The target is bacterioferritin, with the sequence: MKGDAKVIEFLNAALRSELTAISQYWVHFRLQEDWGLAKMAKKSREESIEEMGHADKIIARILFLEGHPNLQKLDPLRIGEGPRETLECDLAGEHDALKLYREARDYCAEVGDIVSKNIFESLITDEEGHVDFLETQISLYDRLGPQGFALLNAAPMDAAE

The starting minibinder is: SRRRRRLRRLRELAQEFVEENADEFEAALKNPGNRYAAIADFAGQQADVLLKALEDDDDDDDD

Modelled complex:
């Protein structure tokens, strides 16, 4: 089925965003694990895996619309150098993704591509959950301070499960 | 500025990895049975490159 050209452009922009997020969350997972923040690290790993599922959905839709997935470029990475900064970097990426996905969703609705619109709405739902989680963690960090936040997340034995 | 230079280096390495591996990755994505695994492998390998670059930066090597 041939898709709208701009819908395919939006799907490819979303793919680029998701591949960037996958990499960013995975790097943050490994850094947080190295810092001994096992609970925090587990969550970042799970987020990276969720974004892999998003990328899979987007690629499948591009191919169904007879488009070509463009995998040659990433968006700029945001890598934090401490626990709070990794949350800030991830939150900034989520806001960028939400802005793009809302614009893409509105265009899909305008041209009558309902299936692509529903995909972007599903992505928006997931990313709003990520924003809420990240904002909550930043708030907890600021209320507990670095030592309290580290105690909350330092559970190496839990990471084995 | 050191922080900004470090981020620029990571972004350059990430982009270089994508360019060097894109053809193999795109070929793997055409197989729907392997698509998710191909995404996970690509991301894991890219992360390993970036983490190695962070480790090398800690060695105080100039250039």
């Amino acid at each position: 089925m041939k898709g709208d050209a701009k819908v395919i452009e939006f799907l490819n922009a979303a793919l680029r965003s998701e591949l960037t997020a996958i990499s960013q969350y995975w790097v943050h997972f490994r850094l947080q694990e190295d810092w001994g923040l096992a609970k925090m690290a587990k969550k970042s790993r799970e987020e990276s895996i969720e974004e892999m599922g998003h990328a899979d959905k987007i690629i499948a839709r591009i191919l169904f619309l007879e488009g070509h997935p463009n995998l040659q470029k990433l968006d700029p990475l945001r890598i934090g150098e401490g626990p709070r900064e990794t949350l800030e970097c991830d939150l900034a990426g989520e806001h960028d993704a939400l802005k793009l996905y809302r614009e893409a969703r509105d265009y899909c609705a305008e041209v009558g591509d309902i299936v692509s619109k529903n995909i972007f709405e599903s992505l928006i739902t997931d990313e709003e959950g990520h924003v809420d989680f990240l904002e909550t963690q930043i708030s907890l960090y600021d209320r507990l301070g670095p030592q309290g936040f580290a105690l909350l997340n330092a559970a190496p034995m839990d990471a084995a499960e | 500025s050191r922080r900004r230079r470090r981020l620029r280096r990571l972004r350059e390495l990430a982009q270089e990895f994508v360019e060097e591996n894109a053809d193999e990755f795109e070929a793997a994505l055409k197989n729907p049975g392997n698509r998710y695994a191909a995404i996970a492998d690509f991301a894991g390998q890219q992360a390993d490159v970036l983490l190695k670059a962070l480790e090398d930066d800690d060695d105080d090597d100039d250039d």

Every structure here is computed and every effect comes from comparing such models, so nothing has been measured.

Is Tyr36Trp with Gln46Arg favourable or unfavourable for predicted binding? Strongly unfavourable, so the starting design remains the parent, the best design so far. In the parent's second helix, Tyr36 hydrogen-bonds to the backbone of target Ile49 and rests on Met52 and Gly53, while Gln46 hydrogen-bonds to target Ser23. Larger side chains may not fit these sites, but the mutant cannot be placed reliably on the target, so its contacts are unknown.

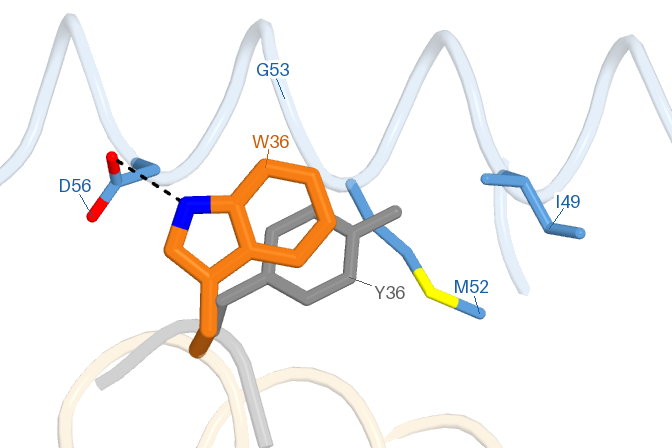
Tyr36Trp near target Ile49, Met52, Gly53 and Asp56, with the old side chain gray, the new one orange and target residues blue. Only one of the repeated predictions is pictured each time, with dashes for its possible hydrogen bonds; the discussion ignores those that don't recur across predictions.

Do Arg11Asn and Ala43Phe reduce binding to the target? No, they are predicted to increase it, and this mutant becomes the parent. In the first helix, Asn11 keeps the arginine's contacts with target Pro76 and Leu77, including a hydrogen bond to the Leu77 backbone. In the second, Ala43 only grazes the target, whereas Phe43 reaches its Leu19, Ile22, Ser23 and Leu74. Covering this mostly hydrophobic patch plausibly explains the gain, though neither change is tested alone.

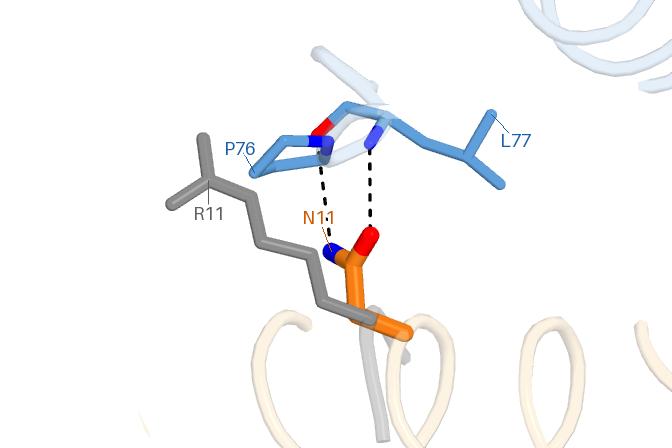
Arg11Asn beside target Pro76 and Leu77.

If only improvements are worth keeping, does Glu26Phe qualify? It doesn't; predicted binding is about flat. Glu26, in the binder's first helix, lies against target Leu71 and hydrogen-bonds to its backbone and to Gln72. Phe26 gives up both bonds but spreads over His68, Pro69 and Leu71 in the same loop, while binder Phe43 loses touch with target Leu74. The added packing seems to roughly repay these losses.

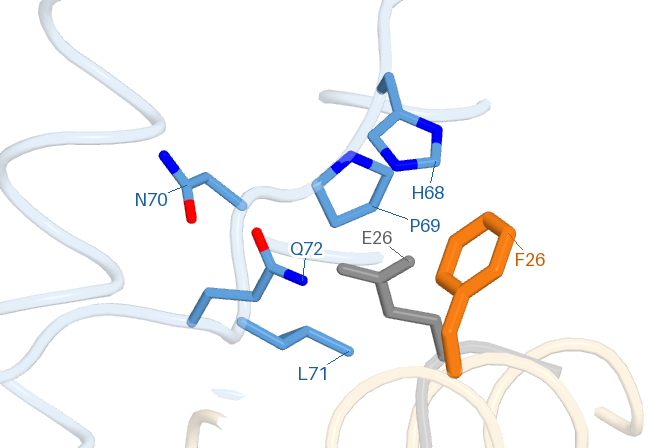
Glu26Phe along the target loop from His68 to Gln72.

Does the mutant with Arg35Val, Tyr36Gln and Leu51Gln show enhanced affinity over the parent? No, its predicted affinity is greatly diminished. The parent's Arg35 forms a salt bridge with target Asp56 and lies along Ile59 and Ala60, Tyr36 covers target Met52 and Gly53, and Leu51 leans on target Arg30. Valine cannot make that bridge, and both glutamines offer less hydrophobic surface. The model finds no trustworthy placement, however, and the blame cannot be divided.

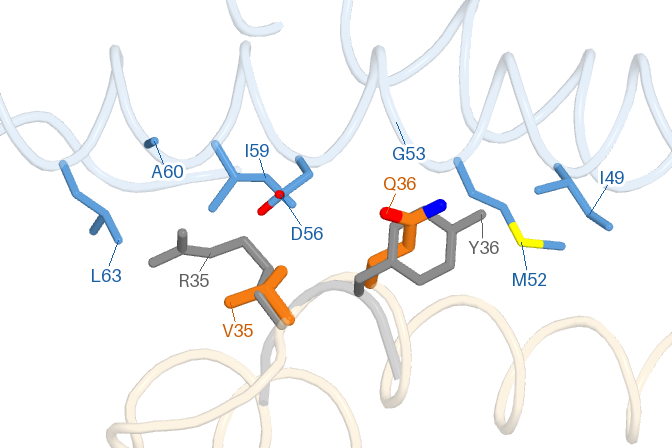
Tyr36Gln and Arg35Val near target Met52, Gly53, Asp56 and Ile59.

How does Glu26Leu stack up against the parent on binding? It is predicted to fall behind. Like phenylalanine, Leu26 surrenders the hydrogen bonds to target Leu71 and Gln72, and binder Phe43 again loses target Leu74. But leucine covers only Pro69 and Leu71 of the loop, missing His68. The smaller side chain apparently buys too little packing to replace the glutamate's bonds.

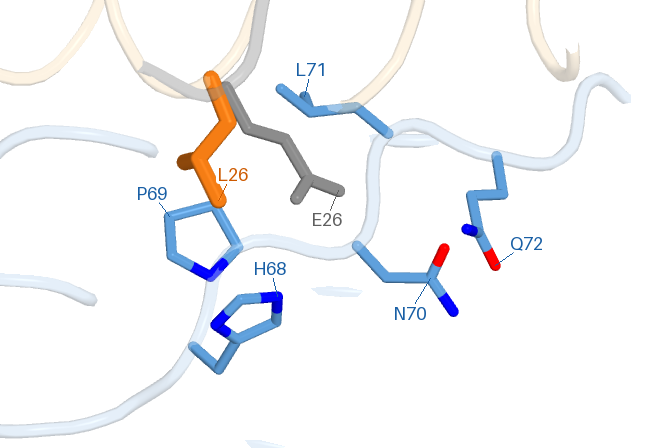
Glu26Leu near target His68, Pro69, Leu71 and Gln72.

What do Asn11His and Tyr36Arg do to binding? They are predicted to impair it. His11 still touches target Pro76 but loses both the packing and the hydrogen bond with Leu77. Arg36 meets target Gly53 and Asp56, giving up the tyrosine's contact with Met52 and its bond to the Ile49 backbone. Binder Glu26 also loses its bond to target Gln72. Either change could be responsible, since each removes both polar and hydrophobic contact.

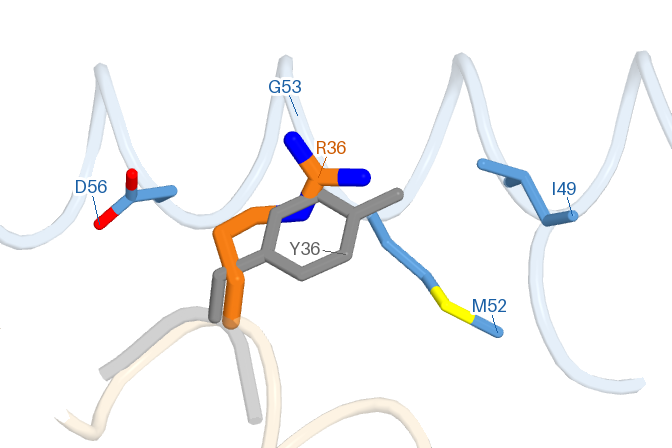
Tyr36Arg near target Ile49, Met52, Gly53 and Asp56.

Is the combination of Glu26Phe, Gly44Ala and Ala47Phe favourable or unfavourable? Favourable, by prediction, and all three changes pass into the new parent. Phe26 covers target His68, Pro69 and Leu71 as before. Ala44 makes no lasting contact, though alanine generally steadies a helix better than glycine. Ala47 touches only target Trp26, while Phe47 adds Ile22 and Met52, hydrophobic partners well suited to a ring.

Nearby, binder Arg35 gains a hydrogen bond to the backbone of target Asp56, and Tyr36 loses its bond to target Ile49. Because Glu26Phe alone looks neutral, the gain probably depends on the second-helix changes, with Phe47 the likelier but unproven source.

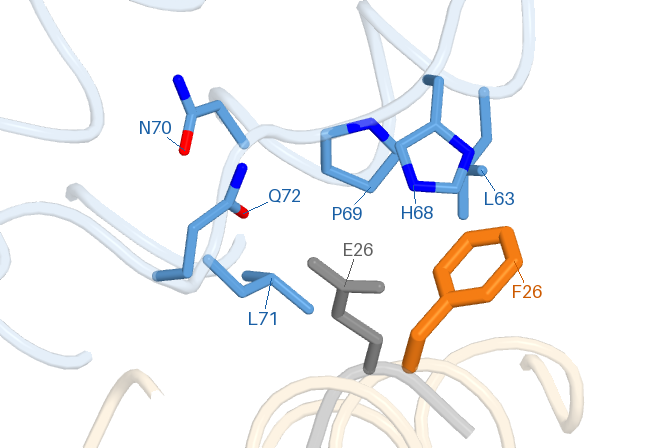
Glu26Phe near target Leu63, His68, Pro69 and Leu71.

Does Leu54Tyr reduce binding to the target? Yes, sharply, according to the prediction. Leu54, late in the binder's second helix, only brushes target Val27 and Leu31, and Tyr54 settles against Leu31. Farther away, binder Phe26 gains target Leu63, but Arg35 loses its backbone hydrogen bond to target Asp56, and Tyr36 loses contact with that residue too. The bulkier ring may shift the helix, though the contacts do not fully explain so large a drop.

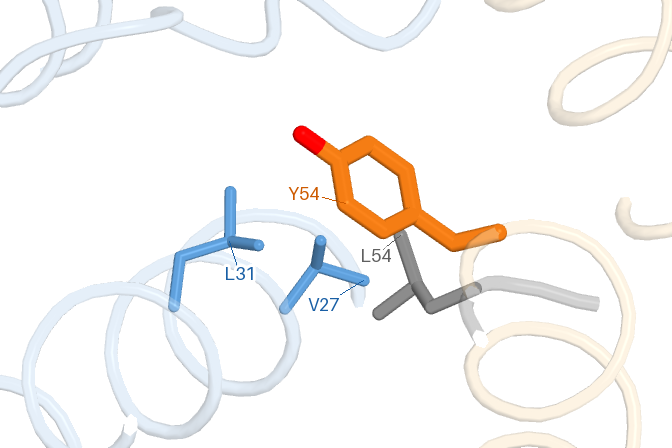
Leu54Tyr beside target Val27 and Leu31.

On a budget that covers only better binders, does Asn11Val with Phe26Glu qualify? It doesn't; predicted binding goes far down. Val11 touches target Leu77 but loses Pro76 and the backbone hydrogen bond. Glu26 recovers its bonds to target Leu71 and Gln72 at the cost of His68 and Pro69, and binder Gln15 loses its bond to the Gln72 backbone. Glutamate and phenylalanine come out about even in an earlier parent, which casts suspicion on valine, a nonpolar, branched residue poorly suited to helices. The pair cannot settle this.

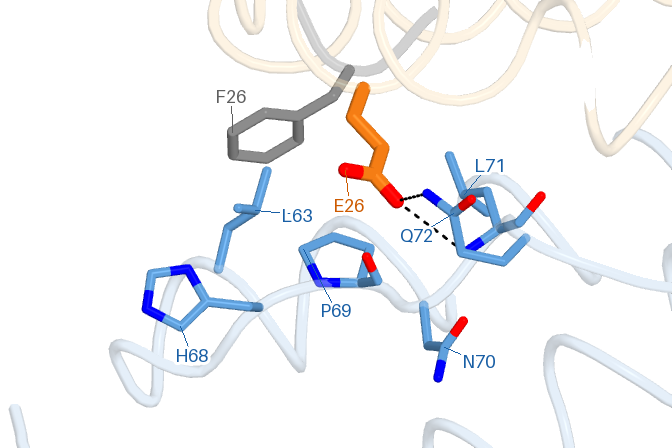
Phe26Glu near target His68, Pro69, Leu71 and Gln72.

Does Phe43Met show enhanced affinity over the parent? No, predicted affinity is comparable, and Phe43 stays. In this parent the ring sits against target Leu19 and Ile22, while Met43 keeps only Ile22. This suggests that a sizeable hydrophobic side chain reaching Ile22 is enough, and that it need not be aromatic.

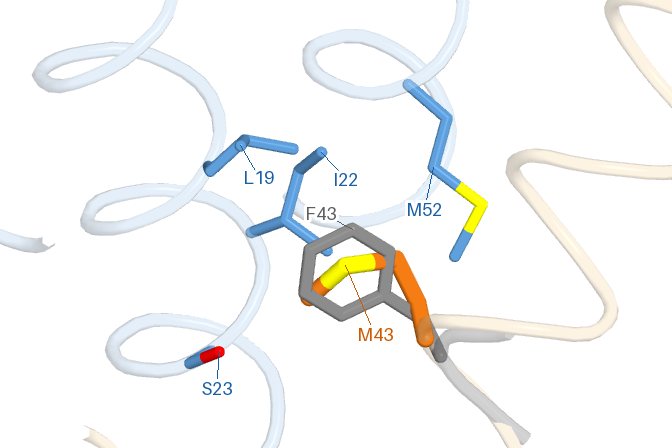
Phe43Met near target Leu19, Ile22, Ser23 and Met52.

How does Val18Asn with Ala40Asn compare with the parent? It trails far behind in predicted binding. In the first helix, Asn18 keeps the valine's contacts with target Gln72 and Leu74 and adds a hydrogen bond to the Leu71 backbone. Asn40 loses the alanine's faint contact with target Met52, and binder Phe26 slips off target Leu71. One new bond may not repay placing polar groups beside hydrophobic residues, and two asparagines may also weaken the helices.

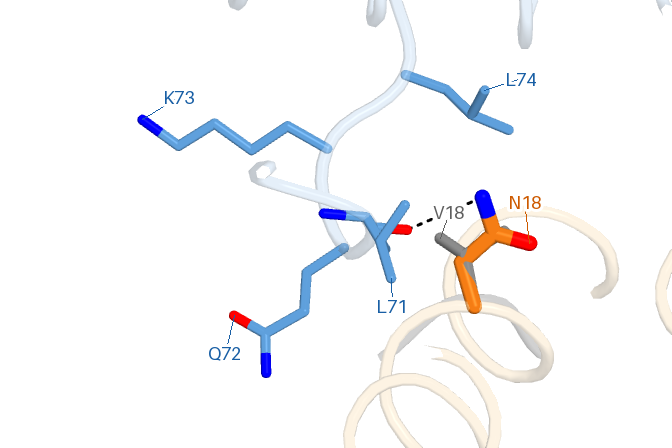
Val18Asn beside target Leu71, Gln72, Lys73 and Leu74.

What effect do Arg35Tyr and Leu51Arg have on binding? The model expects them to weaken it. Tyr35 lies on target Ile59, Ala60 and Leu63 but forfeits the salt bridge and hydrogen bond with Asp56. Leu51 rests on target Arg30, whereas Arg51 finds no steady partner, perhaps because like charges repel. Binder Phe47 also moves from target Ile22 and Met52 to Val27 and Arg30. Poorer charge matching at either site could explain the loss.

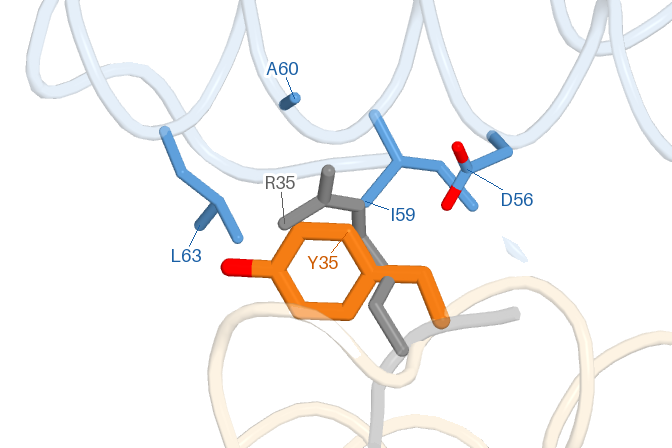
Arg35Tyr near target Asp56, Ile59, Ala60 and Leu63.

Are Arg3Met, Ala22Leu and Phe25Tyr together favourable or unfavourable? They are predicted to be very unfavourable. The parent's Arg3 touches target Glu81 and forms a salt bridge with Glu85, which methionine cannot do. Binder Ala22 and Phe25 both meet target Leu71, with Ala22 also against Gln72, so a larger side chain or an added hydroxyl might crowd that loop. These remain guesses, as the modelled complex is too uncertain to read.

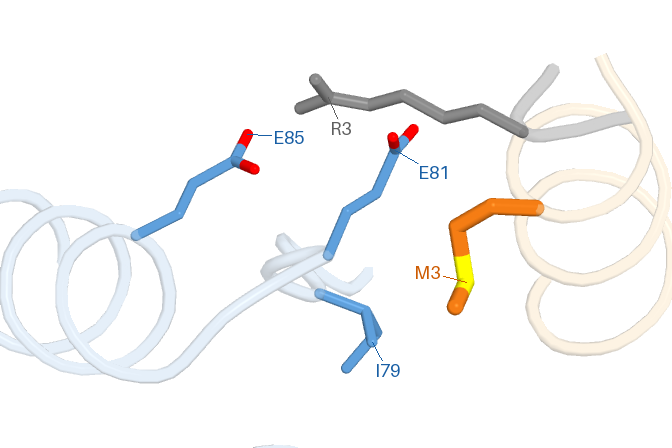
Arg3Met near target Ile79, Glu81 and Glu85.

Do Leu50Phe and Leu51Ile reduce binding? Yes, the predicted reduction is large. Phe50 keeps the leucine's contact with target Val27 and adds Ser23, and Ile51 still meets target Arg30. The one evident loss is distant: binder Arg35's hydrogen bond to the backbone of target Asp56. That bond also disappears with Leu54Tyr, hinting that reshaping this end of the helix unsettles the other, but the contacts leave the size of the drop unexplained.

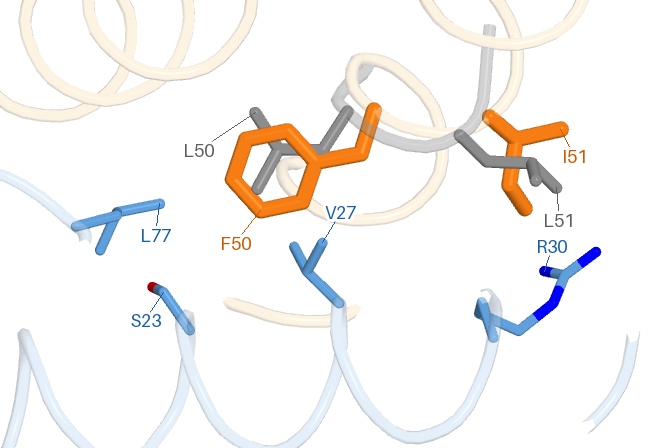
Leu50Phe and Leu51Ile near target Ser23, Val27 and Arg30.

If a mutant must improve binding to be kept, does Phe25Ile with Leu29Ala qualify? It doesn't; predicted binding falls steeply. In the parent's first helix, Phe25 and Leu29 both press on target Leu71, and Leu29 also reaches Ile59. Shrinking both probably hollows out this hydrophobic cluster, though the mutant has no dependable placement in which to check.

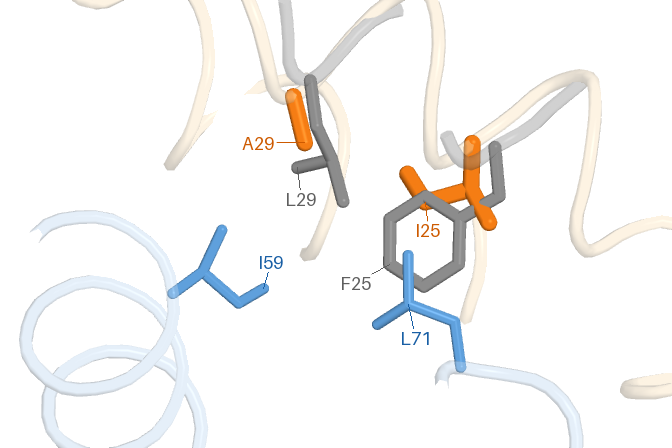
Leu29Ala and Phe25Ile near target Ile59 and Leu71.

Does Arg6Phe show enhanced affinity over the parent? Yes, predicted affinity is enhanced, and the mutant becomes the parent. Arg6, early in the first helix, just skims target Leu31, and Phe6 has no persistent target contact at all. The new contacts lie elsewhere, with binder Leu10 on target Val27 and binder Leu54 on target Arg30. The benefit therefore seems indirect, perhaps because removing a charge from an arginine-rich stretch lets the helices seat better.

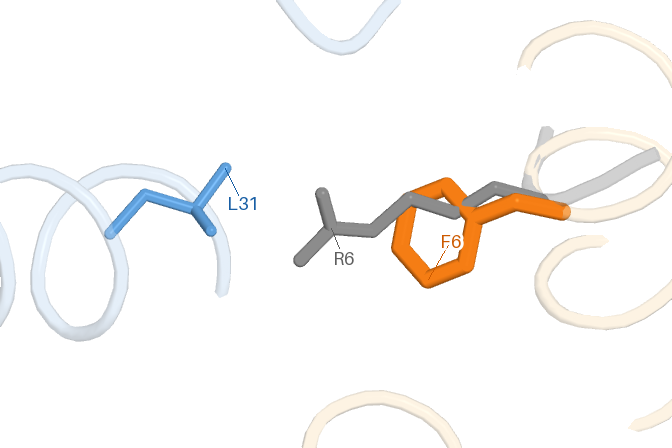
Arg6Phe near target Leu31.

How does Phe47Ala with Leu51Asp stack up against the parent? Far behind it, by prediction. Ala47 keeps target Trp26 but abandons Ile22 and Met52. Leu51, which in this parent rests on target Trp26, gives way to an aspartate that hydrogen-bonds to Trp26 and forms a salt bridge with Arg30. Binder Leu54 also loses target Val27. The new polar contacts apparently cannot make up for the lost hydrophobic packing.

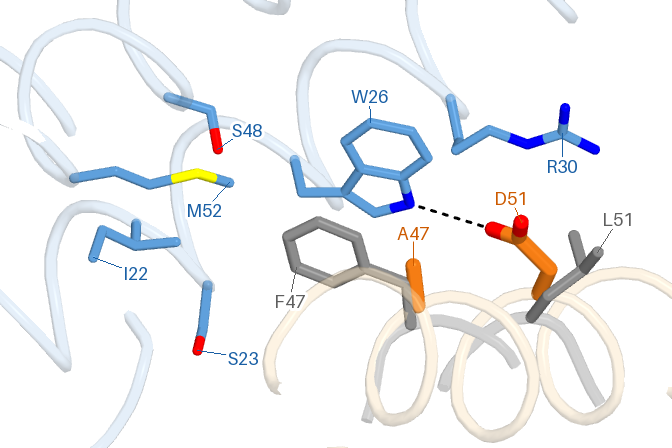
Phe47Ala and Leu51Asp near target Ile22, Trp26, Arg30 and Met52.

The best design overall carries Arg6Phe, Arg11Asn, Glu26Phe, Ala43Phe, Gly44Ala and Ala47Phe. Its interface is modelled with confidence, and it is predicted to bind far better than the start.

Its sequence is: SRRRRFLRRLNELAQEFVEENADEFFAALKNPGNRYAAIADFFAQQFDVLLKALEDDDDDDDD

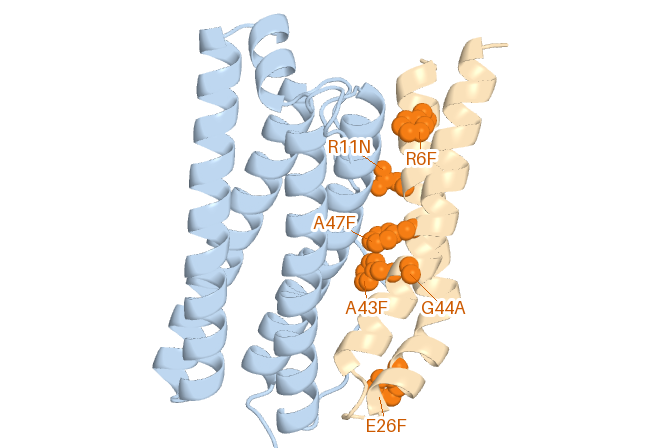
The final complex, with the target pale blue, the binder pale orange and side chains that differ from the start as orange spheres.

Against this target, the predictions favour large hydrophobic side chains on the patch formed by its Leu19, Ile22, Trp26 and Met52: phenylalanine or methionine at binder position 43 and phenylalanine at 47. Along the target's loop, they favour Val18, Ala22, Phe25 and Leu29 in the binder, with Phe26 preferable to leucine and, in an early parent, level with glutamate. Tyr36 on target Met52, leucines at 50, 51 and 54, and an indirectly helpful Phe6 complete the hydrophobic set.

The favoured polar contacts are binder Arg35 with target Asp56, Arg3 with the acidic Glu81 region, Asn11 with the Leu77 backbone, Gln15 with the Gln72 and Leu74 backbone, and Gln46 with Ser23. The predictions argue against removing these, adding bulk at 50 or 54, shrinking 25, 29 or 47, and making 18 or 51 polar. Most of these warnings come from combined changes, so they are less certain for any single position.